# A nanobody against a bacterial YtkA-like domain

The starting design is a 114-residue nanobody, modelled against a bacterial YtkA-like domain-containing protein. All structures and binding effects here come from computation, and none has been measured in the laboratory.

Target sequence: MKALLMGMLLLGATPSAAPDAGSDAGQVSVATTVGTVASASGRLRVEVLSSMTPLRRGVQVFQVRVTDAASGKPVPGVVLSVQPWMPAMGHGISEVPRVTAREPGTFEVSDADLFMPGVWELRLTLKGAVEDSATVTLKLGR

Starting nanobody: QVQLQESGGGLVQAGGSLRLSCAASGSDLSDGSMGWYRQAPGKQREFVAISYLDRTFYAGSVKGRFTISRDNAKNTVYLQMNSLEPEDTAVYYCNVVLDLKQYWGQGTQVTVSA

This is the structural model for those sequences.
């Protein structure tokens, strides 16, 4: 039996420990919200999720959900790009993360090599049907 | 507690090379980052290169020309600078991050003449 992704509490940016529910073979990890922010315009809500919590340095795969802040509905027709950055160190990463659209307003961000521990910003740019931006702050452990 | 001593700066003609060294003392830095920043006259200090564990990362303006390396047994980081350009003229600072604290050297001047 594989654990399915369950609905998650969407109330904050605080990561929680993922349950390691058992049994036997292989496990499906539950995606946990690691950050939620309003976009720069305030019109959008941007949520970042990870199935690898607590976050540790290394190559990340995130889900990003973009919704209308007033209605809570997904925003279609948007192209996302992502620039990881460490403000305290003044650098980012060598390769641009890959962004794959999954469902309207939902994206998978992969090849995000947040290679050292500390505070990272995911600097998000949205283009298309809406033009906007957002910055999600993440803390990565060793 | 961590003390940093840079060396290797100087005057060089465009197209030339220099090798900077930064020796660290006071702690084992194997689990720390070691890197280089620079500050040109009238500009803010900017990132050049960093080494953390088996990973390296470079500012775009120096990628392909500069190489960072480290010798953990000597607590020393190096910056090999090739194909130097006048725009590389700056004071180069060694940087260490250990246990979430940053440490800085006093800097070494690099001057690249046309």
């Amino acid at each position: 039996m594989k654990a399915l992704l369950m609905g998650m509490l969407l109330l904050g940016a605080t990561p929680s420990a993922a349950p390691d529910a058992g049994s036997d073979a292989g496990q499906v990890s539950v995606a946990t919200t690691v950050g939620t922010v309003a976009s720069a315009s305030g019109r959008l809500r941007v949520e970042v999720l990870s199935s690898m919590t607590p976050l540790r340095r290394g190559v990340q795969v995130f889900q990003v959900r973009v919704t209308d802040a007033a209605s809570g509905k997904p925003v279609p027709g948007v192209v996302l790009s992502v620039q990881p950055w460490m403000p305290a160190m003044g650098h980012g990463i060598s390769e641009v993360p890959r962004v794959t659209a999954r469902e309207p307003g939902t994206f998978e961000v992969s090849d995000a090599d947040l290679f050292m521990p500390g505070v990272w910003e995911l600097r998000l740019t949205l283009k298309g049907a809406v033009e906007d931006s957002a910055t999600v702050t993440l803390k990565l452990g060793r | 507690q961590v003390q940093l001593q840079e060396s290797g700066g100087g005057l060089v003609q465009a197209g030339g090379s220099l090798r900077l060294s930064c020796a660290a003392s006071g702690s084992d830095l194997s689990d720390g980052s070691m890197g280089w920043y620079r500050q040109a006259p009238g500009k803010q200090r900017e990132f050049v290169a960093i080494s953390y564990l088996d990973r390296t990362f470079y500012a775009g303006s120096v990628k392909g020309r500069f190489t960072i390396s480290r010798d953990n047994a000597k607590n020393t980081v190096y910056l090999q600078m090739n194909s130097l350009e006048p725009e590389d003229t700056a004071v180069y600072y060694c940087n260490v991050v250990l246990d979430l604290k940053q440490y800085w050297g006093q800097g070494t001047q690099v001057t690249v003449s046309a």

Numbering runs sequentially along each chain, without an antibody numbering scheme. The nanobody sits mainly on two target loops, Ala88 to Ser94 and Phe115 to Gly118. Its framework residues Tyr37 and Phe47 and its CDR3 residues Val97 and Gln102 meet the first loop. In CDR2, Ile50 and Tyr52 meet the second, and Phe57 spans both. The binder's Asp31 and Arg55 form salt bridges with target Arg142 and Asp113, respectively.

Each candidate carries mutations made in the best design so far and is compared with it.

## CDR2 and the target's Phe115 loop

We begin with G32A/R55K. Gly32, in CDR1, has no steady target contact, while Arg55 pairs with target Asp113 and rests against Phe115. Against the starting design, this variant is predicted to bind tighter, and both mutations are carried forward. Lys55 keeps arginine's contacts, and Ala32 makes no lasting ones. Alanine may stiffen the loop, or lysine may fit more easily, but the two effects cannot be separated.

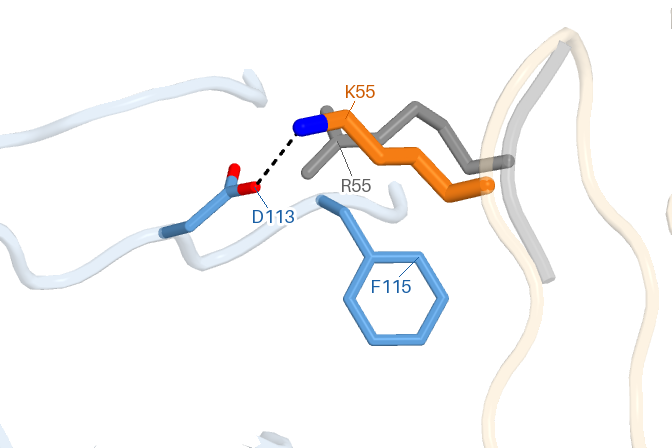
R55K beside target Asp113 and Phe115, with the old side chain gray, the new one orange and target residues blue. The close-ups each come from a single predicted structure, whose polar contacts are dashed; the text goes by what most predictions agree on, which may be fewer bonds.

I50E puts an acid in place of an isoleucine that lies against target Phe115 and Met116. This candidate is expected to bind the target worse. Glu50 turns to target His91, touching it and forming a hydrogen bond, while binder Lys55 loses target Phe115 and binder Phe57 loses target Ile93. The new bond probably cannot repay the cost of placing a charge in a hydrophobic patch.

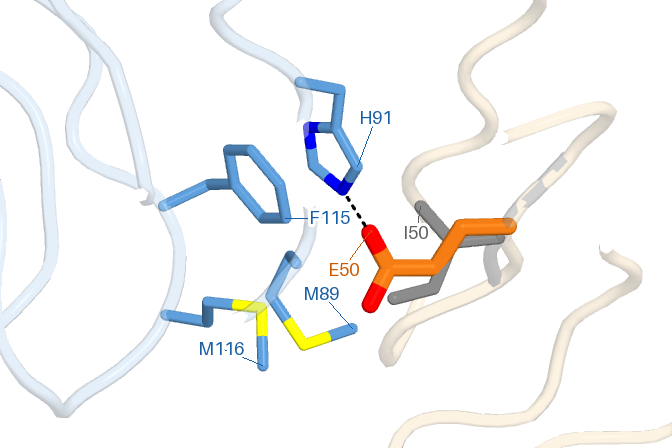
I50E with target Met89, His91, Phe115 and Met116.

Y52H changes a tyrosine that nestles against target Arg57, Phe115, Met116 and Pro117. Predicted affinity after the mutation is greatly reduced. The variant has no reliable placement on the target, so its contacts cannot be read. Histidine's smaller, more polar ring may cover this surface poorly.

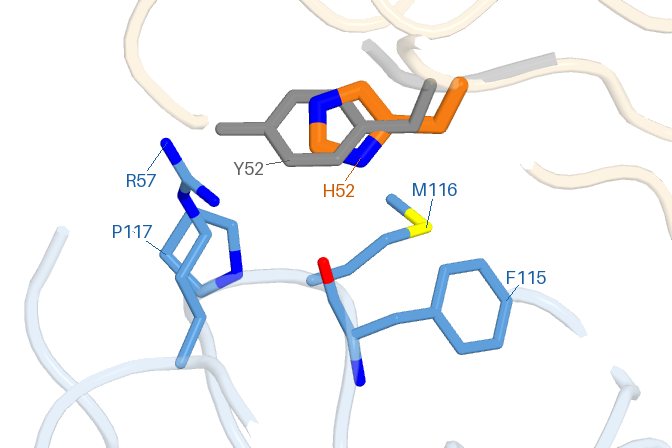
Y52H with target Arg57, Phe115, Met116 and Pro117.

F57Y adds a hydroxyl to the ring lying on target Ile93, Ser94 and Phe115. It leaves the binder's predicted hold about as it was, and Phe57 stays. Tyr57 also reaches target His91 and Gly92, but touching more residues need not mean binding better.

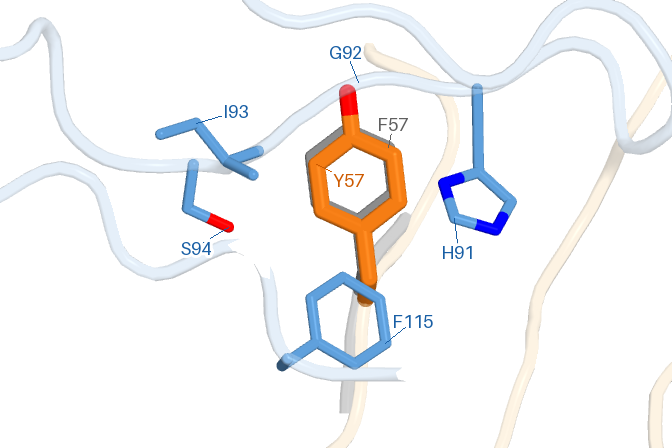
F57Y with target His91, Gly92, Ile93, Ser94 and Phe115.

Y52F/L53W removes the hydroxyl from Tyr52, on the target's Phe115 loop, and enlarges Leu53, which only grazes target Arg57. The pair reads as a loss for predicted binding. Phe52 keeps tyrosine's partners and Trp53 settles against target Arg57, so the contacts do not explain the result. Either the missing hydroxyl or the added bulk could be responsible.

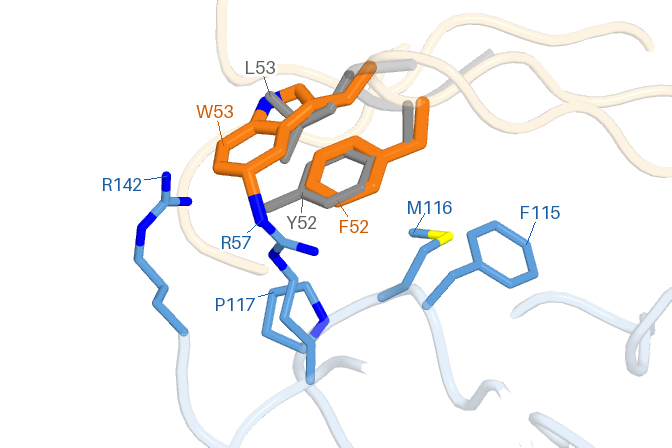
Y52F/L53W with target Arg57, Phe115, Met116, Pro117 and Arg142.

Y52Q replaces the same tyrosine, between target Arg57 and the Phe115 loop, with a flexible amide. The computed outcome is a strongly destabilized complex. No dependable binding arrangement emerges, which suggests that a polar group cannot stand in for the broad ring.

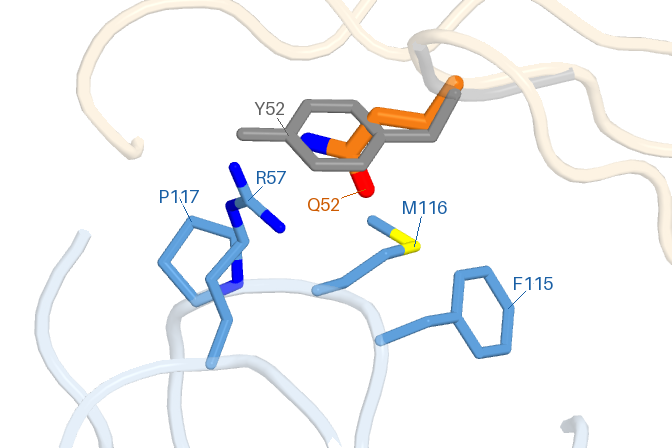
Y52Q, laid onto the earlier design's pose, with target Arg57, Phe115, Met116 and Pro117.

## Gln102 and the edges of CDR2

Q102V changes the CDR3 glutamine that hydrogen-bonds to the backbone of target Ala88. Compared with the best design so far, the variant is predicted to bind far more weakly. Val102 makes no persistent target contact, probably because it is shorter and has no side-chain group for hydrogen bonding.

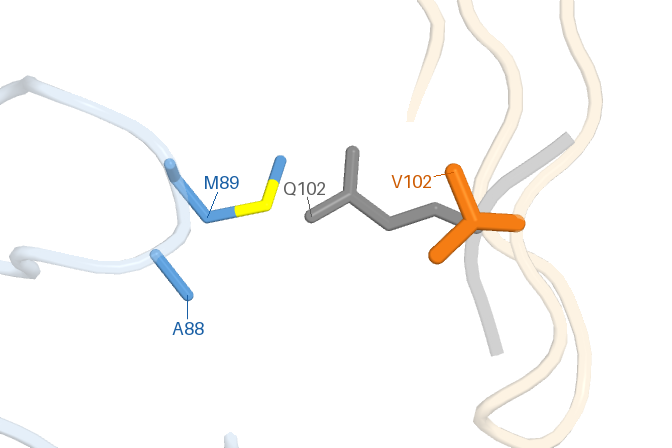
Q102V with target Ala88 and Met89.

F57A removes the ring from its place on target Ile93, Ser94 and Phe115. This variant is expected to bind about as well as before and is not kept. Ala57 touches only target Phe115, and the interface adjusts. Binder Phe47 gains target Gly90, the Thr56 backbone hydrogen-bonds to target Ser94, and Lys63 bonds to that serine's backbone. These gains may offset both the missing ring and the loss of Gln102's bond to target Ala88.

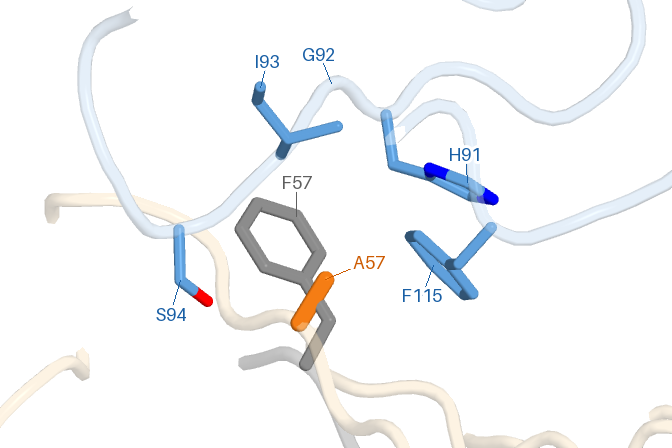
F57A with target His91, Gly92, Ile93, Ser94 and Phe115.

L53I reshapes the leucine that brushes target Arg57. Predicted affinity is essentially unchanged, so Leu53 remains. Ile53 is just as marginal a contact, and a new salt bridge between binder Asp99 and target Arg142 brings no evident benefit.

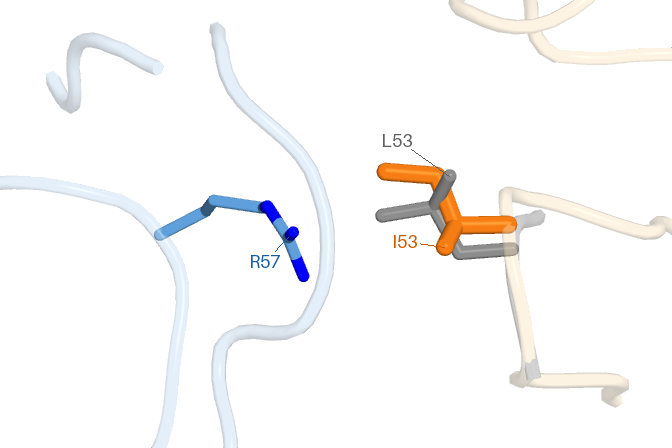
L53I with target Arg57.

## Around target Met89 and Phe115

S33L/Y52L enlarges a CDR1 serine that lightly touches target Met89 and Met116, and removes Tyr52's ring from the Phe115 loop. Together they leave the predicted hold far looser. The binder's position becomes uncertain. Losing the ring could be enough, given the earlier changes at 52, but Leu33 might also crowd the methionines.

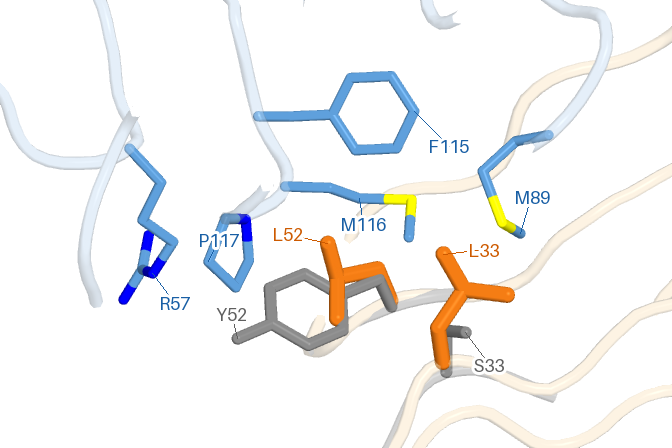
S33L/Y52L, laid onto the earlier design's pose, with target Arg57, Met89, Phe115, Met116 and Pro117.

K55Y/N95F replaces the lysine that pairs with target Asp113 and lies on Phe115, along with an asparagine at the base of CDR3 that skims target Met89. This amounts to a large loss for predicted binding. No trustworthy complex is found. Tyrosine cannot form the salt bridge and phenylalanine needs more room, but this candidate cannot tell us which matters.

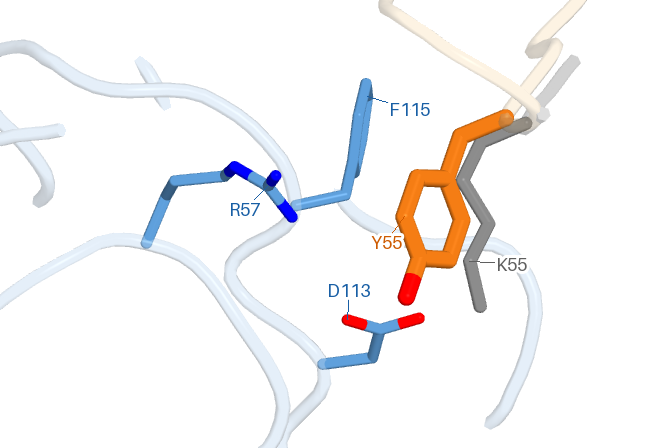
K55Y with target Arg57, Asp113 and Phe115.

F57K puts a flexible, charged side chain where the ring meets target Ile93, Ser94 and Phe115. The modelled complex is about as stable as before, and the mutation is not kept. Lys57 only brushes target Ser94 and Phe115, while binder Asp99 gains a salt bridge to target Arg142. The ring at 57 appears dispensable.

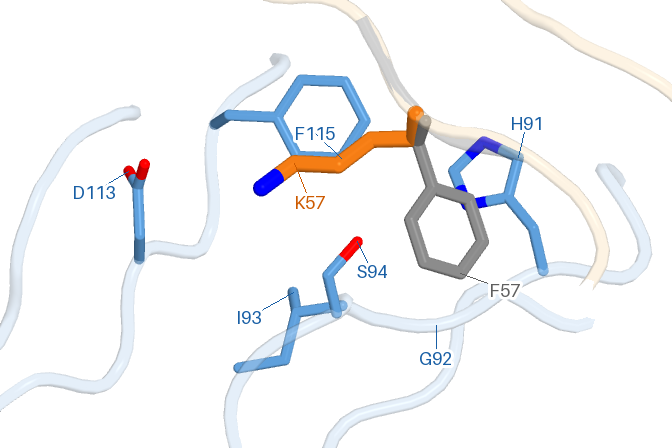
F57K with target His91, Gly92, Ile93, Ser94, Asp113 and Phe115.

Y52W offers a larger aromatic to tyrosine's partners, target Arg57, Phe115, Met116 and Pro117. The variant's predicted binding is far weaker than that of the best design so far. It has no well-defined placement. Aromatic character alone seems insufficient, and the site probably needs a ring of tyrosine's size and shape.

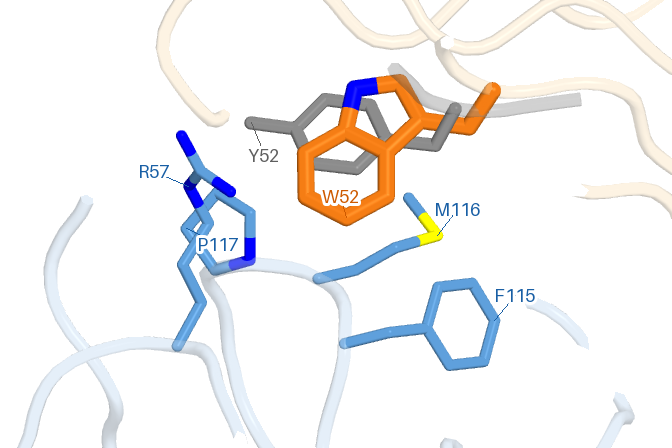
Y52W with target Arg57, Phe115, Met116 and Pro117.

N95F now comes alone, replacing the asparagine that just reaches target Met89. This candidate is expected to bind much worse. Again no reliable complex emerges, perhaps because the ring crowds the methionine or disturbs the base of CDR3. N95F is therefore enough to account for the K55Y/N95F result, and the effect of K55Y remains unknown.

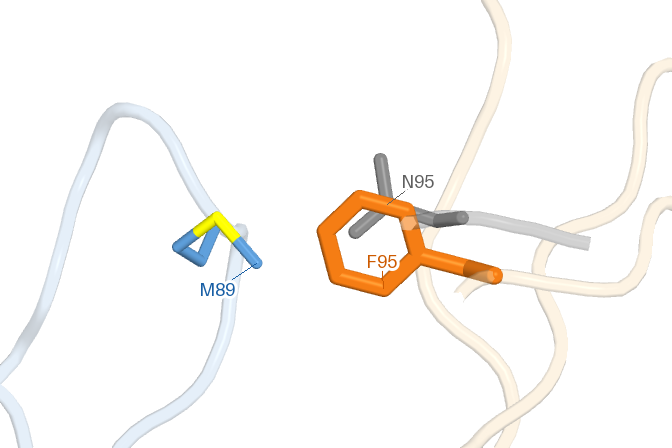
N95F with target Met89.

## The rim of the interface and CDR1

L100V shortens a CDR3 leucine in glancing contact with target Pro117 and Gly118. Predicted affinity is reduced. Val100 no longer touches the target steadily, suggesting that leucine's extra reach is useful.

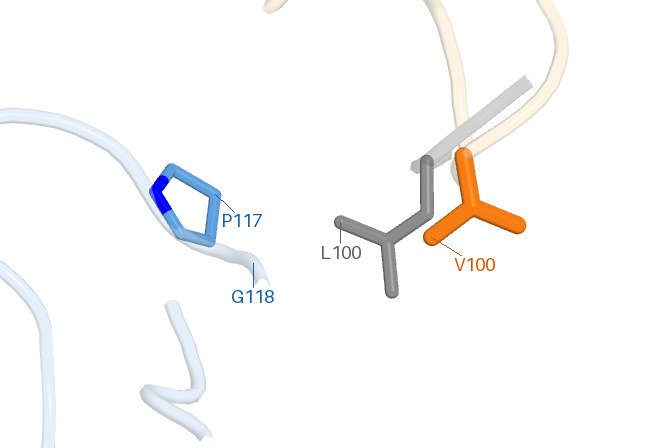
L100V with target Pro117 and Gly118.

S33A removes the hydroxyl from the serine that grazes target Met89 and Met116. It leaves the predicted hold tighter and is carried forward. Ala33 only lightly touches target Met116, but binder Gln102 now rests on target Met89. A small nonpolar group probably suits these methionines better, since a hydroxyl gives up water here for little return.

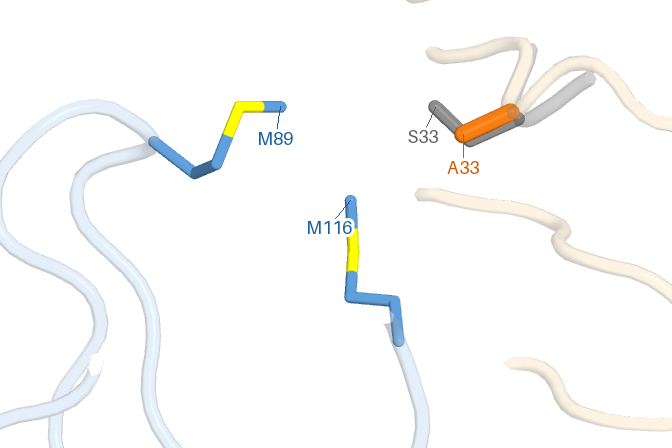
S33A with target Met89 and Met116.

D31G removes the CDR1 aspartate that lies against target Arg142 and forms a salt bridge with it. This counts as a loss for predicted binding. Gly31 has no stable contact, binder Ile50 and Phe57 lose target His91, and Lys55 loses target Phe115. A new salt bridge from binder Lys63 to target Glu95 does not make up the difference. Asp31 may help seat the whole binder, though glycine could also loosen its loop.

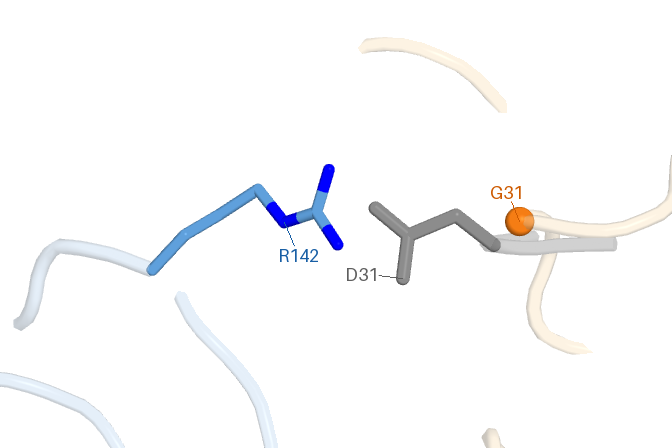
D31G with target Arg142.

F57I replaces a ring that, in the current design, spans target His91 through Ser94 and Phe115. The mutation is predicted to stabilize the complex and is kept. Ile57 touches target Ile93, Ser94 and Phe115, while binder Ala33 settles onto target Met116. Tyrosine, alanine and lysine made little difference here, though they were tried before S33A. A compact, branched hydrophobe may let the surfaces fit more closely, but the contacts alone do not establish why.

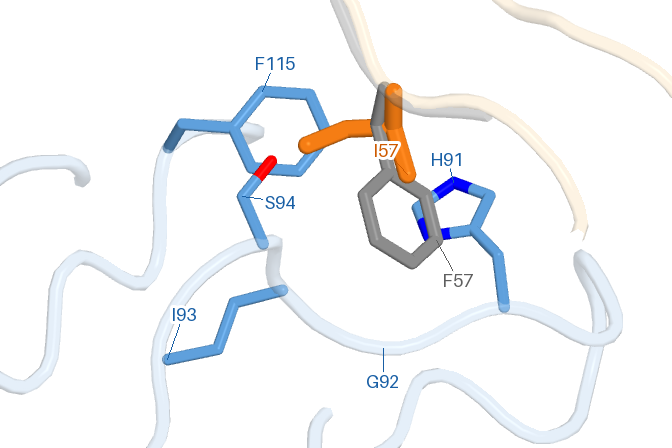
F57I with target His91, Gly92, Ile93, Ser94 and Phe115.

## What the target wants from a binder

The best design overall carries G32A/S33A/R55K/F57I. It is predicted to bind far better than the start, with a confidently modelled interface.

Final nanobody: QVQLQESGGGLVQAGGSLRLSCAASGSDLSDAAMGWYRQAPGKQREFVAISYLDKTIYAGSVKGRFTISRDNAKNTVYLQMNSLEPEDTAVYYCNVVLDLKQYWGQGTQVTVSA

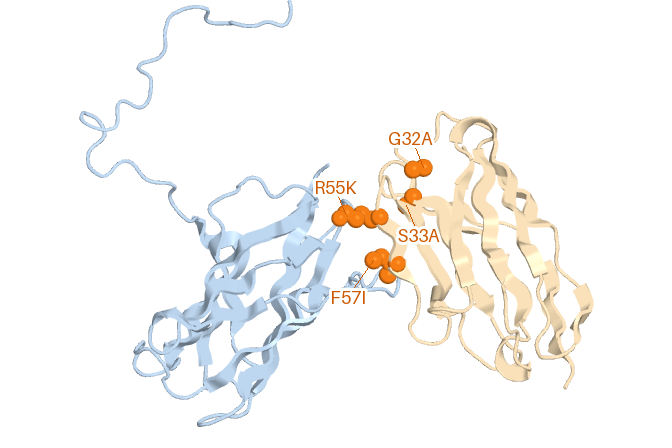
The whole final complex, with the target pale blue, the binder pale orange and side chains that differ from the start as orange spheres.

The predictions favor a closely fitted, largely hydrophobic surface against target Phe115, Met116 and Pro117. On the binder, that means tyrosine at 52, a nonpolar residue such as isoleucine at 50, small alanine at 33 and leucine's reach at 100. Position 57 is tolerant, with isoleucine the best of those tried.

At the target's Met89 loop, the predictions favor Gln102, which can reach the Ala88 backbone. Binder Tyr37, Phe47 and Val97 also hold this loop, though none was varied. Complementary charges complete the interface, with binder Asp31 facing target Arg142 and Lys55 facing target Asp113. Lys55 and Ala32 are supported only as a pair.

The predictions argue against replacing Tyr52, putting an acid at 50 or a bulky ring at 95, and shortening the side chains at 31, 100 or 102. They favor fit over added bulk: here, a smaller side chain helps when it keeps the useful contacts within reach.